Engineer: A leucine on a helical face of our target, a RelE/ParE family toxin from Alteromonadaceae, meets both chains of an antibody Fv.

The target is: MLPIHIQVKAKDDLKKILMHSVEEWGLERAERYYDDLTAGIASIADNPQIGFARDDIKAGYRQLAVEKHAVFYRVTKSKIHIIRILHERMLKSGHL

The starting antibody is: VH: QVQLQESGPGLVKPSETLSLTCTVSGSSVDDNSTHWVRQPPGKGLEGLGVILQVDVTSYNSALMSRVTISKDNSKSQVSLKMSSLTAADTAVYYCARSEPPPILKVWGQGTTVTVSS VL: DIQMTQSPSSLSASLGDRVTISCSASQGISNFLNWYQQKPDGTVKLLIYYASNLESGVPSRFSGSGSGTDYTLTISSLQPEDIATYYCQQTAGKPVTFGGGTKLEIK

In silico complex, binder last:
């Protein structure tokens, strides 16, 4: 299985998601959501082709819905790069 | 097997800053959230705060101006700092590791801190 | 912060008795409620999570119930090793908070 590399912007996305979730829903729901989201991201390693192609945004990009977020990633020969993690309602090309 | 051990001074003076360290063995400090909980003599458990994955923190509202929780992955440590100590801060201090949902499954043995002149 | 009120503050019961401990939250907590046991030596152990789920290795005489703001821990037949202080904890809010504790003693 290829290793997953979470890029700096995607790490920032995760931190913001968790911070907002704690403020809005409290610790229990926030931690549950975070675990479900990160488990879904990790599962890309089992099937790197699971997301659909988004070459319309950028060549080689793929998108997978995980929980209420869209995960944008690309697969290289050595790694799976997680590029951005955006709320499903923010699916506009300008956010990448 | 994950184990937690608290360490720090047993006696500190009023107005000083308390520094405690929780050493995590058998797992990475990044794998789960870590809470600090205290128990004043003869009283109940009081949560101080938590540090989550990706360094998100949440603190007890009454204490948040005085409490900072941080972690150092290279030393496998989670730290508590508490400023402006008074005698009311005398307690046993525990660190505890949570798993989602945030349940405190693994506890340290506790370290006693006395705040006295 | 969500306030947790636990009753009684202390309880004395005979071996074999059914023991009930109550915990009430200042607002609904959607079953995000855990129960802990603190032994006299200070060690703390999880008993029940999400209001009613028994933690692995915990005897089946322990059970949890409740919803909304009102929750209950029950010991169906009190054993000598159950001498401890019991705490509820809510995890719905953004600080988690504990109840004041219930000290359980054997008559």
């Amino acid at each position: 299985m290829l290793p997953i590399h979470i890029q700096v912007k995607a790490k920032d996305d995760l931190k913001k998601i968790l911070m907002h979730s704690v403020e809005e829903w409290g610790l229990e729901r926030a931690e549950r959501y975070y675990d479900d989201l990160t488990a879904g991201i990790a599962s890309i390693a089992d099937n790197p082709q699971i997301g659909f192609a988004r070459d319309d945004i950028k060549a080689g990009y793929r998108q997978l819905a995980v929980e209420k977020h869209a995960v944008f990633y690309r697969v290289t020969k050595s790694k799976i790069h997680i590029i951005r993690i955006l709320h499903e309602r923010m699916l506009k090309s300008g956010h990448l | 097997q994950v184990q937690l051990q608290e360490s720090g001074p047993g006696l500190v003076k009023p107005s000083e800053t308390l520094s405690l360290t929780c050493t995590v063995s058998g797992s990475s400090v990044d794998d789960n959230s870590t809470h600090w909980v205290r128990q004043p003599p003869g009283k109940g458990l009081e949560g101080l705060g938590v540090i989550l994955q990706v360094d998100v923190t949440s603190y007890n509202s009454a204490l948040m101006s005085r409490v900072t929780i941080s972690k150092d992955n290279s030393k496998s440590q989670v730290s508590l700092k508490m400023s402006s100590l008074t005698a009311a801060d005398t307690a046993v201090y525990y660190c505890a590791r949570s798993e989602p949902p945030p349940i405190l499954k693994v506890w340290g043995q506790g370290t006693t801190v006395t705040v006295s002149s | 912060d969500i306030q947790m009120t636990q009753s009684p503050s202390s309880l004395s019961a005979s071996l074999g008795d059914r023991v009930t401990i109550s915990c009430s939250a200042s607002q609904g907590i959607s079953n995000f409620l855990n129960w802990y046991q603190q032994k006299p030596d200070g060690t703390v152990k999880l008993l029940i999570y999400y209001a009613s789920n028994l933690e692995s290795g915990v005897p089946s005489r322990f059970s949890g119930s409740g919803s909304g703001t009102d929750y209950t821990l029950t010991i169906s037949s009190l054993q000598p090793e159950d001498i401890a202080t019991y705490y509820c904890q809510q995890t719905a809010g953004k600080p988690v908070t504990f109840g004041g504790g219930t000290k359980l003693e054997i008559k």

What surrounds that leucine?

Analyst: It is target Leu27, numbering each chain sequentially rather than by an antibody scheme. Nearby, the target offers hydrophobic Leu18, Met19 and Tyr34, acidic Glu28, Glu31 and Asp35, and several basic residues. Every structure and binding change here is computed, not measured.

Engineer: What happens with glutamate in place of heavy-chain Val54, which rests against target Lys15 and Tyr34 from CDR-H2?

Analyst: Predicted binding is far weaker, and the model cannot place the antibody reliably. Trading a hydrophobic contact for a charge may cost more than this interface can bear. The starting design remains the baseline.

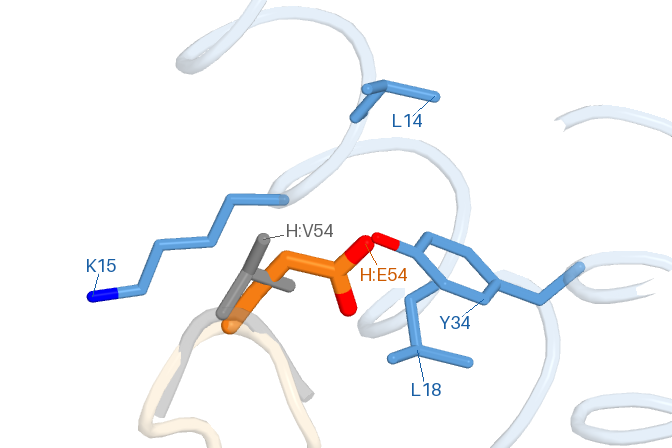
Glutamate (orange) in place of heavy-chain Val54 (gray), overlaid on the earlier pose near target Lys15 and Tyr34 (blue). Here and below, any dashes link polar atoms that lie close in one sampled model; the text goes by what most predictions agree on, which may be fewer bonds.

Engineer: And arginine in place of heavy-chain Ser98, a CDR-H3 residue with no consistent target contact?

Analyst: That swap is predicted to boost binding. Arginine lies against target Glu31 and forms salt bridges with it and Asp35. Its long, positive side chain probably spans a gap that serine cannot. This mutant becomes the baseline.

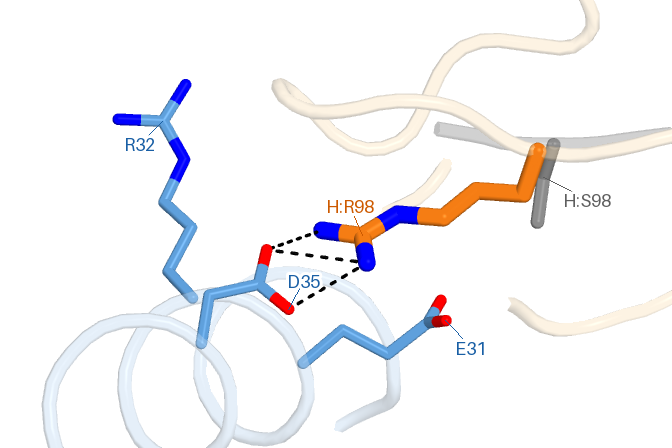
Arginine in place of heavy-chain Ser98, with target Glu31, Arg32 and Asp35.

Engineer: Light-chain Ala92, in CDR-L3, grazes target Trp25, Gly26 and Leu27. What does proline in its place do?

Analyst: It is expected to reduce affinity, so alanine stays. Proline gains a backbone hydrogen bond to target Leu27, and light-chain Lys94 now touches that leucine, but light-chain Gly93 loses its own backbone bond there. Light-chain Ser30 and Phe32 also let go of target Arg29. The rigid ring may reshape the loop at its neighbours' expense.

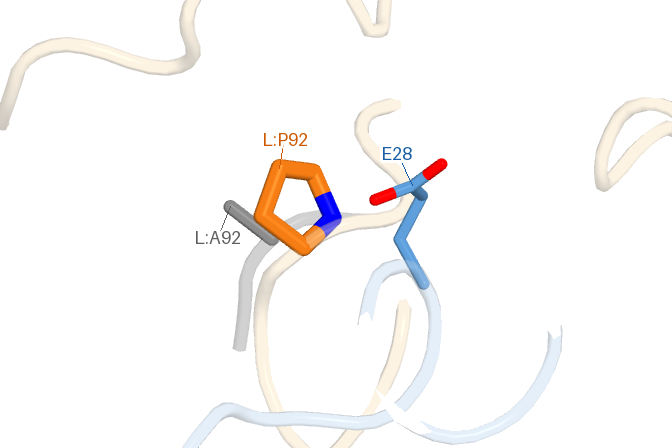
Proline in place of light-chain Ala92, with target Glu28.

Engineer: How about isoleucine in place of heavy-chain Val56, which sits against target Leu18 and Met19 from CDR-H2?

Analyst: The mutant is much less likely to bind, by the model. Isoleucine touches the same residues, yet light-chain Gly93 and Val96 lose their contacts with target Leu27. Perhaps the extra bulk shifts the whole antibody. Valine is retained.

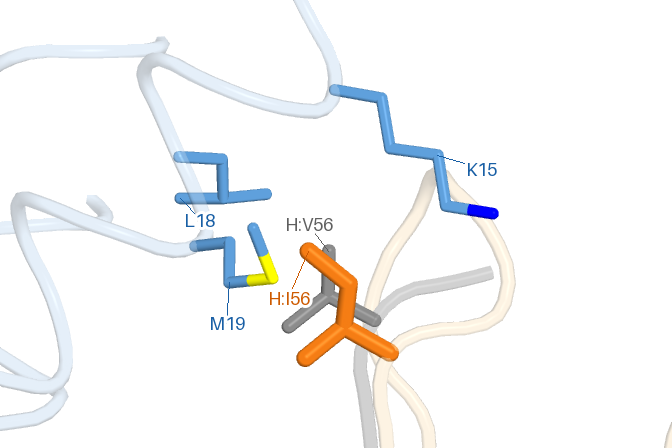
Isoleucine in place of heavy-chain Val56, with target Lys15, Leu18 and Met19.

Engineer: In the same loop, heavy-chain Leu52 nestles among target Leu18, Leu27 and Glu31. What about tyrosine in its place?

Analyst: That is predicted to diminish binding sharply, and the swap is dropped. No dependable pose emerges, so I can only infer that the large ring and its hydroxyl fit poorly in leucine's space.

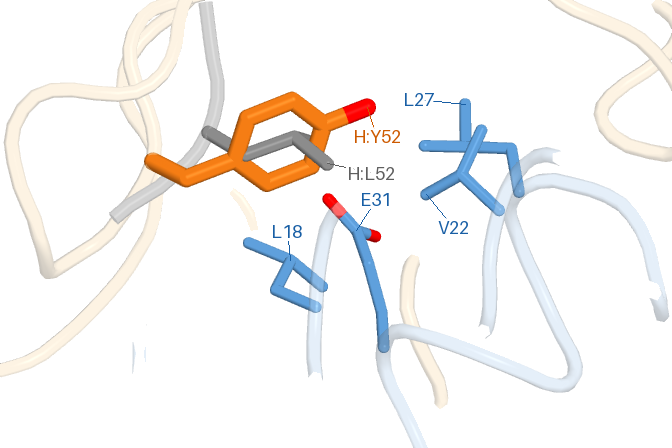
Tyrosine in place of heavy-chain Leu52, with target Leu18, Val22, Leu27 and Glu31.

Engineer: Next door, heavy-chain Gln53 leans on target Tyr34. How does arginine fare in its place?

Analyst: It is expected to enhance affinity. Arginine keeps the Tyr34 contact, forms salt bridges with target Glu31 and Asp35, and hydrogen-bonds to the Glu31 backbone. Matching this acidic patch apparently outweighs a lost hydrogen bond between light-chain Thr91 and target Glu28. The baseline now carries heavy-chain Arg53 and Arg98.

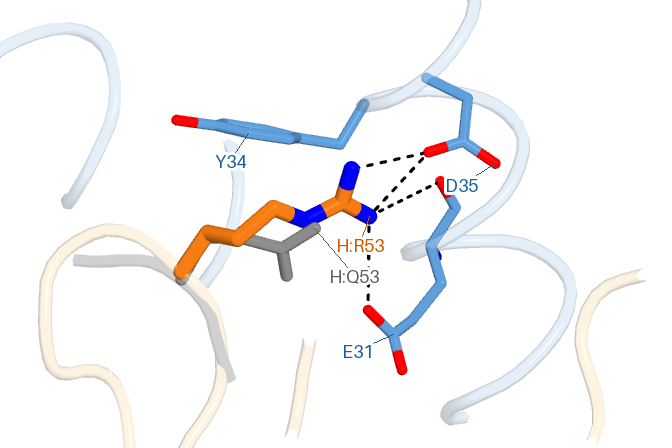
Arginine in place of heavy-chain Gln53, with target Glu31, Tyr34 and Asp35.

Engineer: And tyrosine in place of that heavy-chain Arg53, with its links to target Glu31, Tyr34 and Asp35?

Analyst: Predicted binding is weaker. Tyrosine contacts target Leu18 and Tyr34 and hydrogen-bonds to Asp35, while light-chain Thr91 regains its bond. But the salt bridges from position 53 are gone, suggesting that charge matters more here than aromatic packing. Arginine stays.

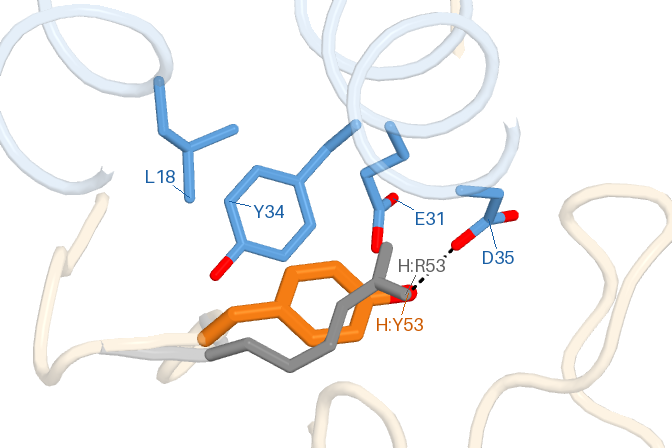
Tyrosine in place of heavy-chain Arg53, with target Leu18, Glu31, Tyr34 and Asp35.

Engineer: Heavy-chain Val54 now lies against target Leu14 and Lys15. What does glutamate in its place do on this baseline?

Analyst: Here the mutant is more likely to bind, by the model, and becomes the baseline. Glutamate forms a salt bridge with target Lys11, hydrogen-bonds to Tyr34, and lies along Leu14, Lys15 and Tyr34. Light-chain Thr91 also recovers its bond to target Glu28. The same swap is strongly disfavored in the starting design, so the two added arginines plausibly anchor the antibody where glutamate can find partners.

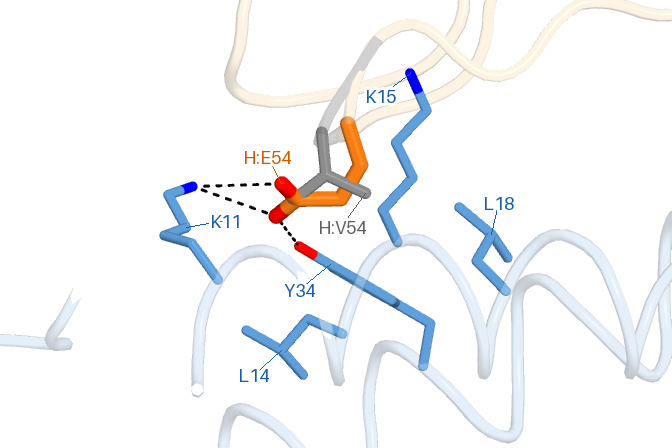
Glutamate in place of heavy-chain Val54, with target Lys11, Leu14, Lys15 and Tyr34.

Engineer: Over in CDR-L1, light-chain Phe32 covers target Glu28 and Arg29. What comes of glutamate in its place?

Analyst: Predicted binding is about the same, so phenylalanine remains. Salt bridges appear between the glutamate and target Arg32, and between heavy-chain Arg98 and target Glu28. However, light-chain positions 30 and 32 lose contact with target Arg29, and light-chain Thr91 loses some of its hold on target Glu28. Gains and losses seem to cancel.

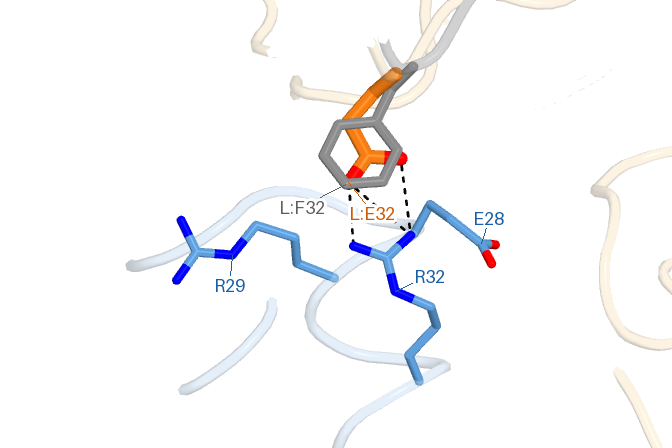
Glutamate in place of light-chain Phe32, with target Glu28, Arg29 and Arg32.

Engineer: What about glutamine in place of heavy-chain Leu52, amid target Leu18, Leu27 and Glu31?

Analyst: It is expected to reduce affinity greatly, and leaves no trustworthy pose. Glutamine is close to leucine in size, so the likely trouble is a polar amide pressed against the target's leucines. The baseline is unchanged.

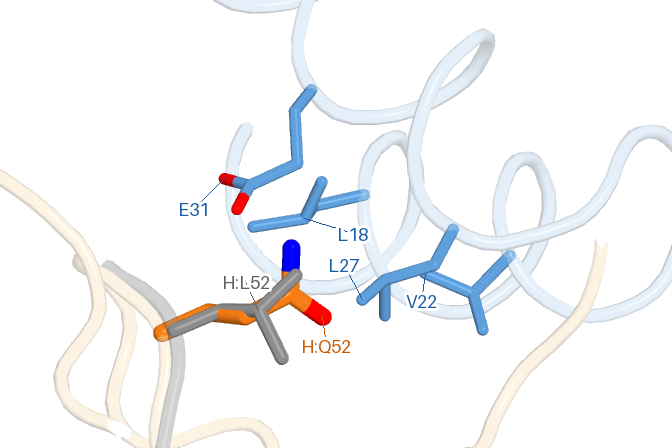
Glutamine in place of heavy-chain Leu52, overlaid on the earlier pose near target Leu18, Leu27 and Glu31.

Engineer: Heavy-chain Glu54 engages target Lys11, Leu14, Lys15 and Tyr34. How does aspartate do in its place?

Analyst: By the model, this mutant is far less likely to bind, and its placement is uncertain. Aspartate keeps the charge but is a carbon shorter, so it may pay for shedding water without reaching target Lys11 or Tyr34. Glutamate is kept.

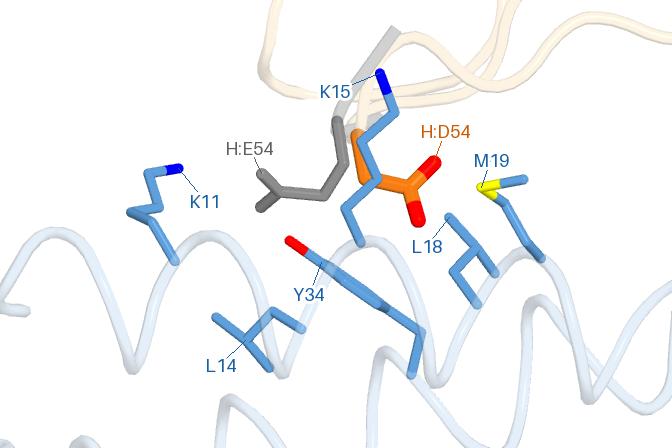
Aspartate in place of heavy-chain Glu54, overlaid on the earlier pose near target Lys11, Lys15 and Tyr34.

Engineer: And glutamate in place of heavy-chain Pro100, which only brushes target Asp35 from CDR-H3?

Analyst: Expected affinity hardly moves, and proline stays. The glutamate sits near the like charge of target Asp35, but water around this peripheral spot may soften the repulsion.

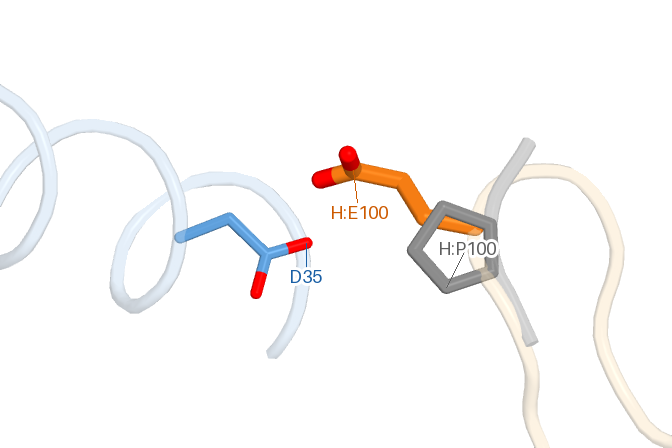
Glutamate in place of heavy-chain Pro100, with target Asp35.

Engineer: What of serine in place of light-chain Ala92, at the fringe of target Trp25, Gly26 and Leu27?

Analyst: Predicted binding is essentially unchanged. Serine makes the same glancing contacts, and is probably small and flexible enough to leave the loop undisturbed. The baseline keeps alanine.

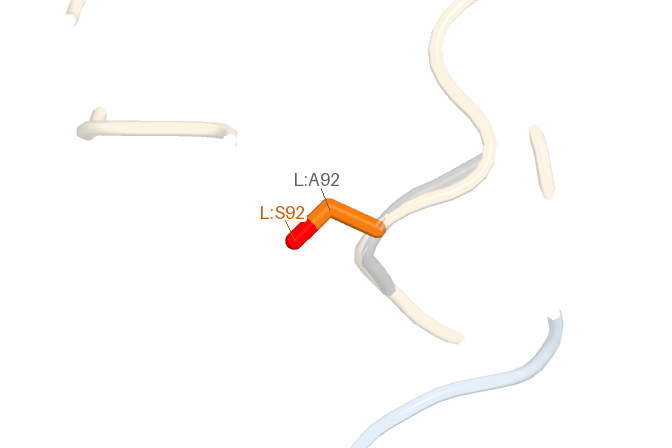
Serine in place of light-chain Ala92, with no target residue near enough to draw.

Engineer: Heavy-chain Asn32, in CDR-H1, just reaches target Glu31. What happens with tyrosine in its place?

Analyst: The swap is predicted to diminish binding and is set aside. Tyrosine finds no lasting partner. Light-chain Lys94 gains contact with target Leu27, but heavy-chain Arg53 loses its bond to the target Glu31 backbone, so the ring may act indirectly by nudging the neighbouring loop.

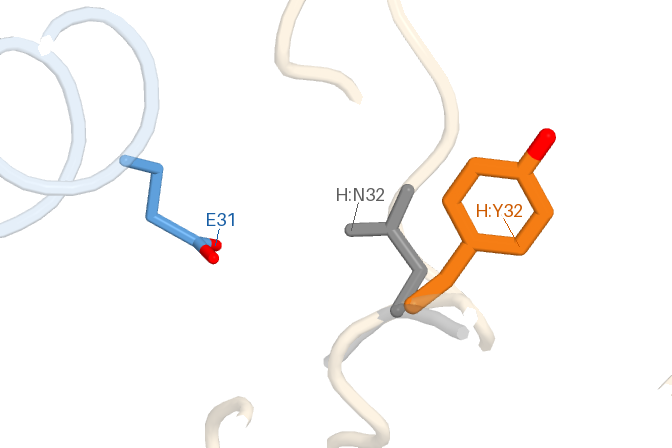
Tyrosine in place of heavy-chain Asn32, with target Glu31.

Engineer: On the present baseline, heavy-chain Leu52 still meets target Leu18, Leu27 and Glu31. How does tyrosine in its place fare here?

Analyst: Predicted binding is again far weaker, with no reliable pose, so leucine stays. The added charged contacts apparently cannot make up for a poor fit in this hydrophobic spot.

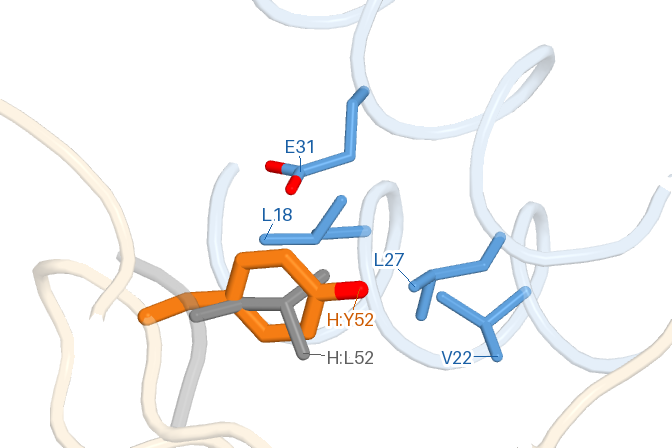
Tyrosine in place of heavy-chain Leu52, overlaid on the earlier pose near target Leu18, Leu27 and Glu31.

Engineer: What about alanine in place of heavy-chain Ser33, which hydrogen-bonds to target Glu31 from CDR-H1?

Analyst: That is expected to reduce affinity, so serine is retained. Alanine lacks the hydroxyl and merely skims target Glu31, while heavy-chain Arg53 loses its bond to that residue's backbone. Serine probably helps organize this polar network.

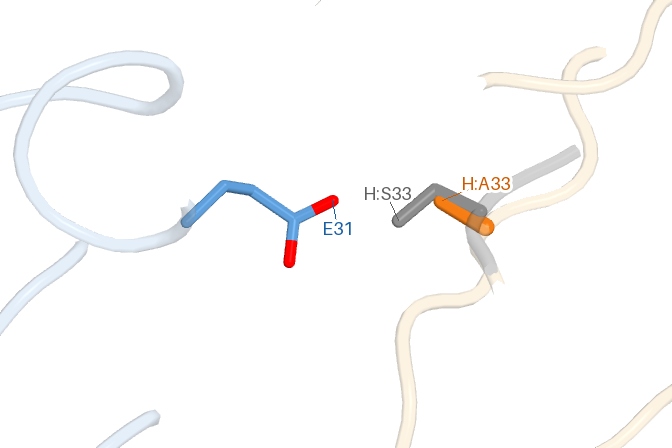
Alanine in place of heavy-chain Ser33, with target Glu31.

Engineer: Which design comes out best overall?

Analyst: The one with arginine in place of Gln53, glutamate in place of Val54 and arginine in place of Ser98, all heavy-chain swaps. Its predicted binding is far stronger than the starting design's, and its interface is modelled with confidence.

Its sequence is: VH: QVQLQESGPGLVKPSETLSLTCTVSGSSVDDNSTHWVRQPPGKGLEGLGVILREDVTSYNSALMSRVTISKDNSKSQVSLKMSSLTAADTAVYYCARREPPPILKVWGQGTTVTVSS VL: DIQMTQSPSSLSASLGDRVTISCSASQGISNFLNWYQQKPDGTVKLLIYYASNLESGVPSRFSGSGSGTDYTLTISSLQPEDIATYYCQQTAGKPVTFGGGTKLEIK

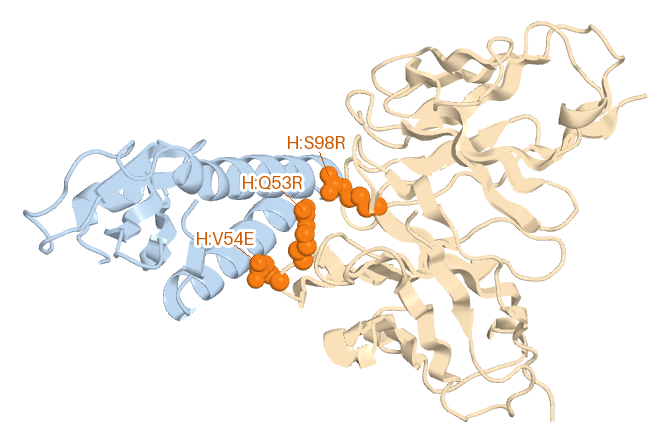
The final complex, with the target pale blue, the antibody pale orange and the changed side chains as orange spheres.

Engineer: So what does this target want from a binder?

Analyst: The predictions favor a closely fitted hydrophobic centre bordered by complementary charges. Target Leu18, Met19 and Leu27 take compact aliphatic side chains: heavy-chain Leu52 and Val56, alongside heavy-chain Val50 and light-chain Val96, which no swap tests. Target Glu31 and Asp35 favor long, positive heavy-chain Arg53 and Arg98, supported by the hydroxyl of heavy-chain Ser33. With those arginines present, glutamate is favored at heavy-chain position 54, reaching target Lys11 and Tyr34. Light-chain Gly93 and Thr91 hold the target backbone at Leu27 and Glu28.

On the heavy-chain side, the predictions argue against tyrosine or glutamine at 52, added bulk at 56 or 32, aspartate at 54, and removing the charge at 53 or the hydroxyl at 33. They also disfavor proline at light-chain position 92. A new charge is favored where it can reach an opposite charge while leaving the surrounding contacts largely intact.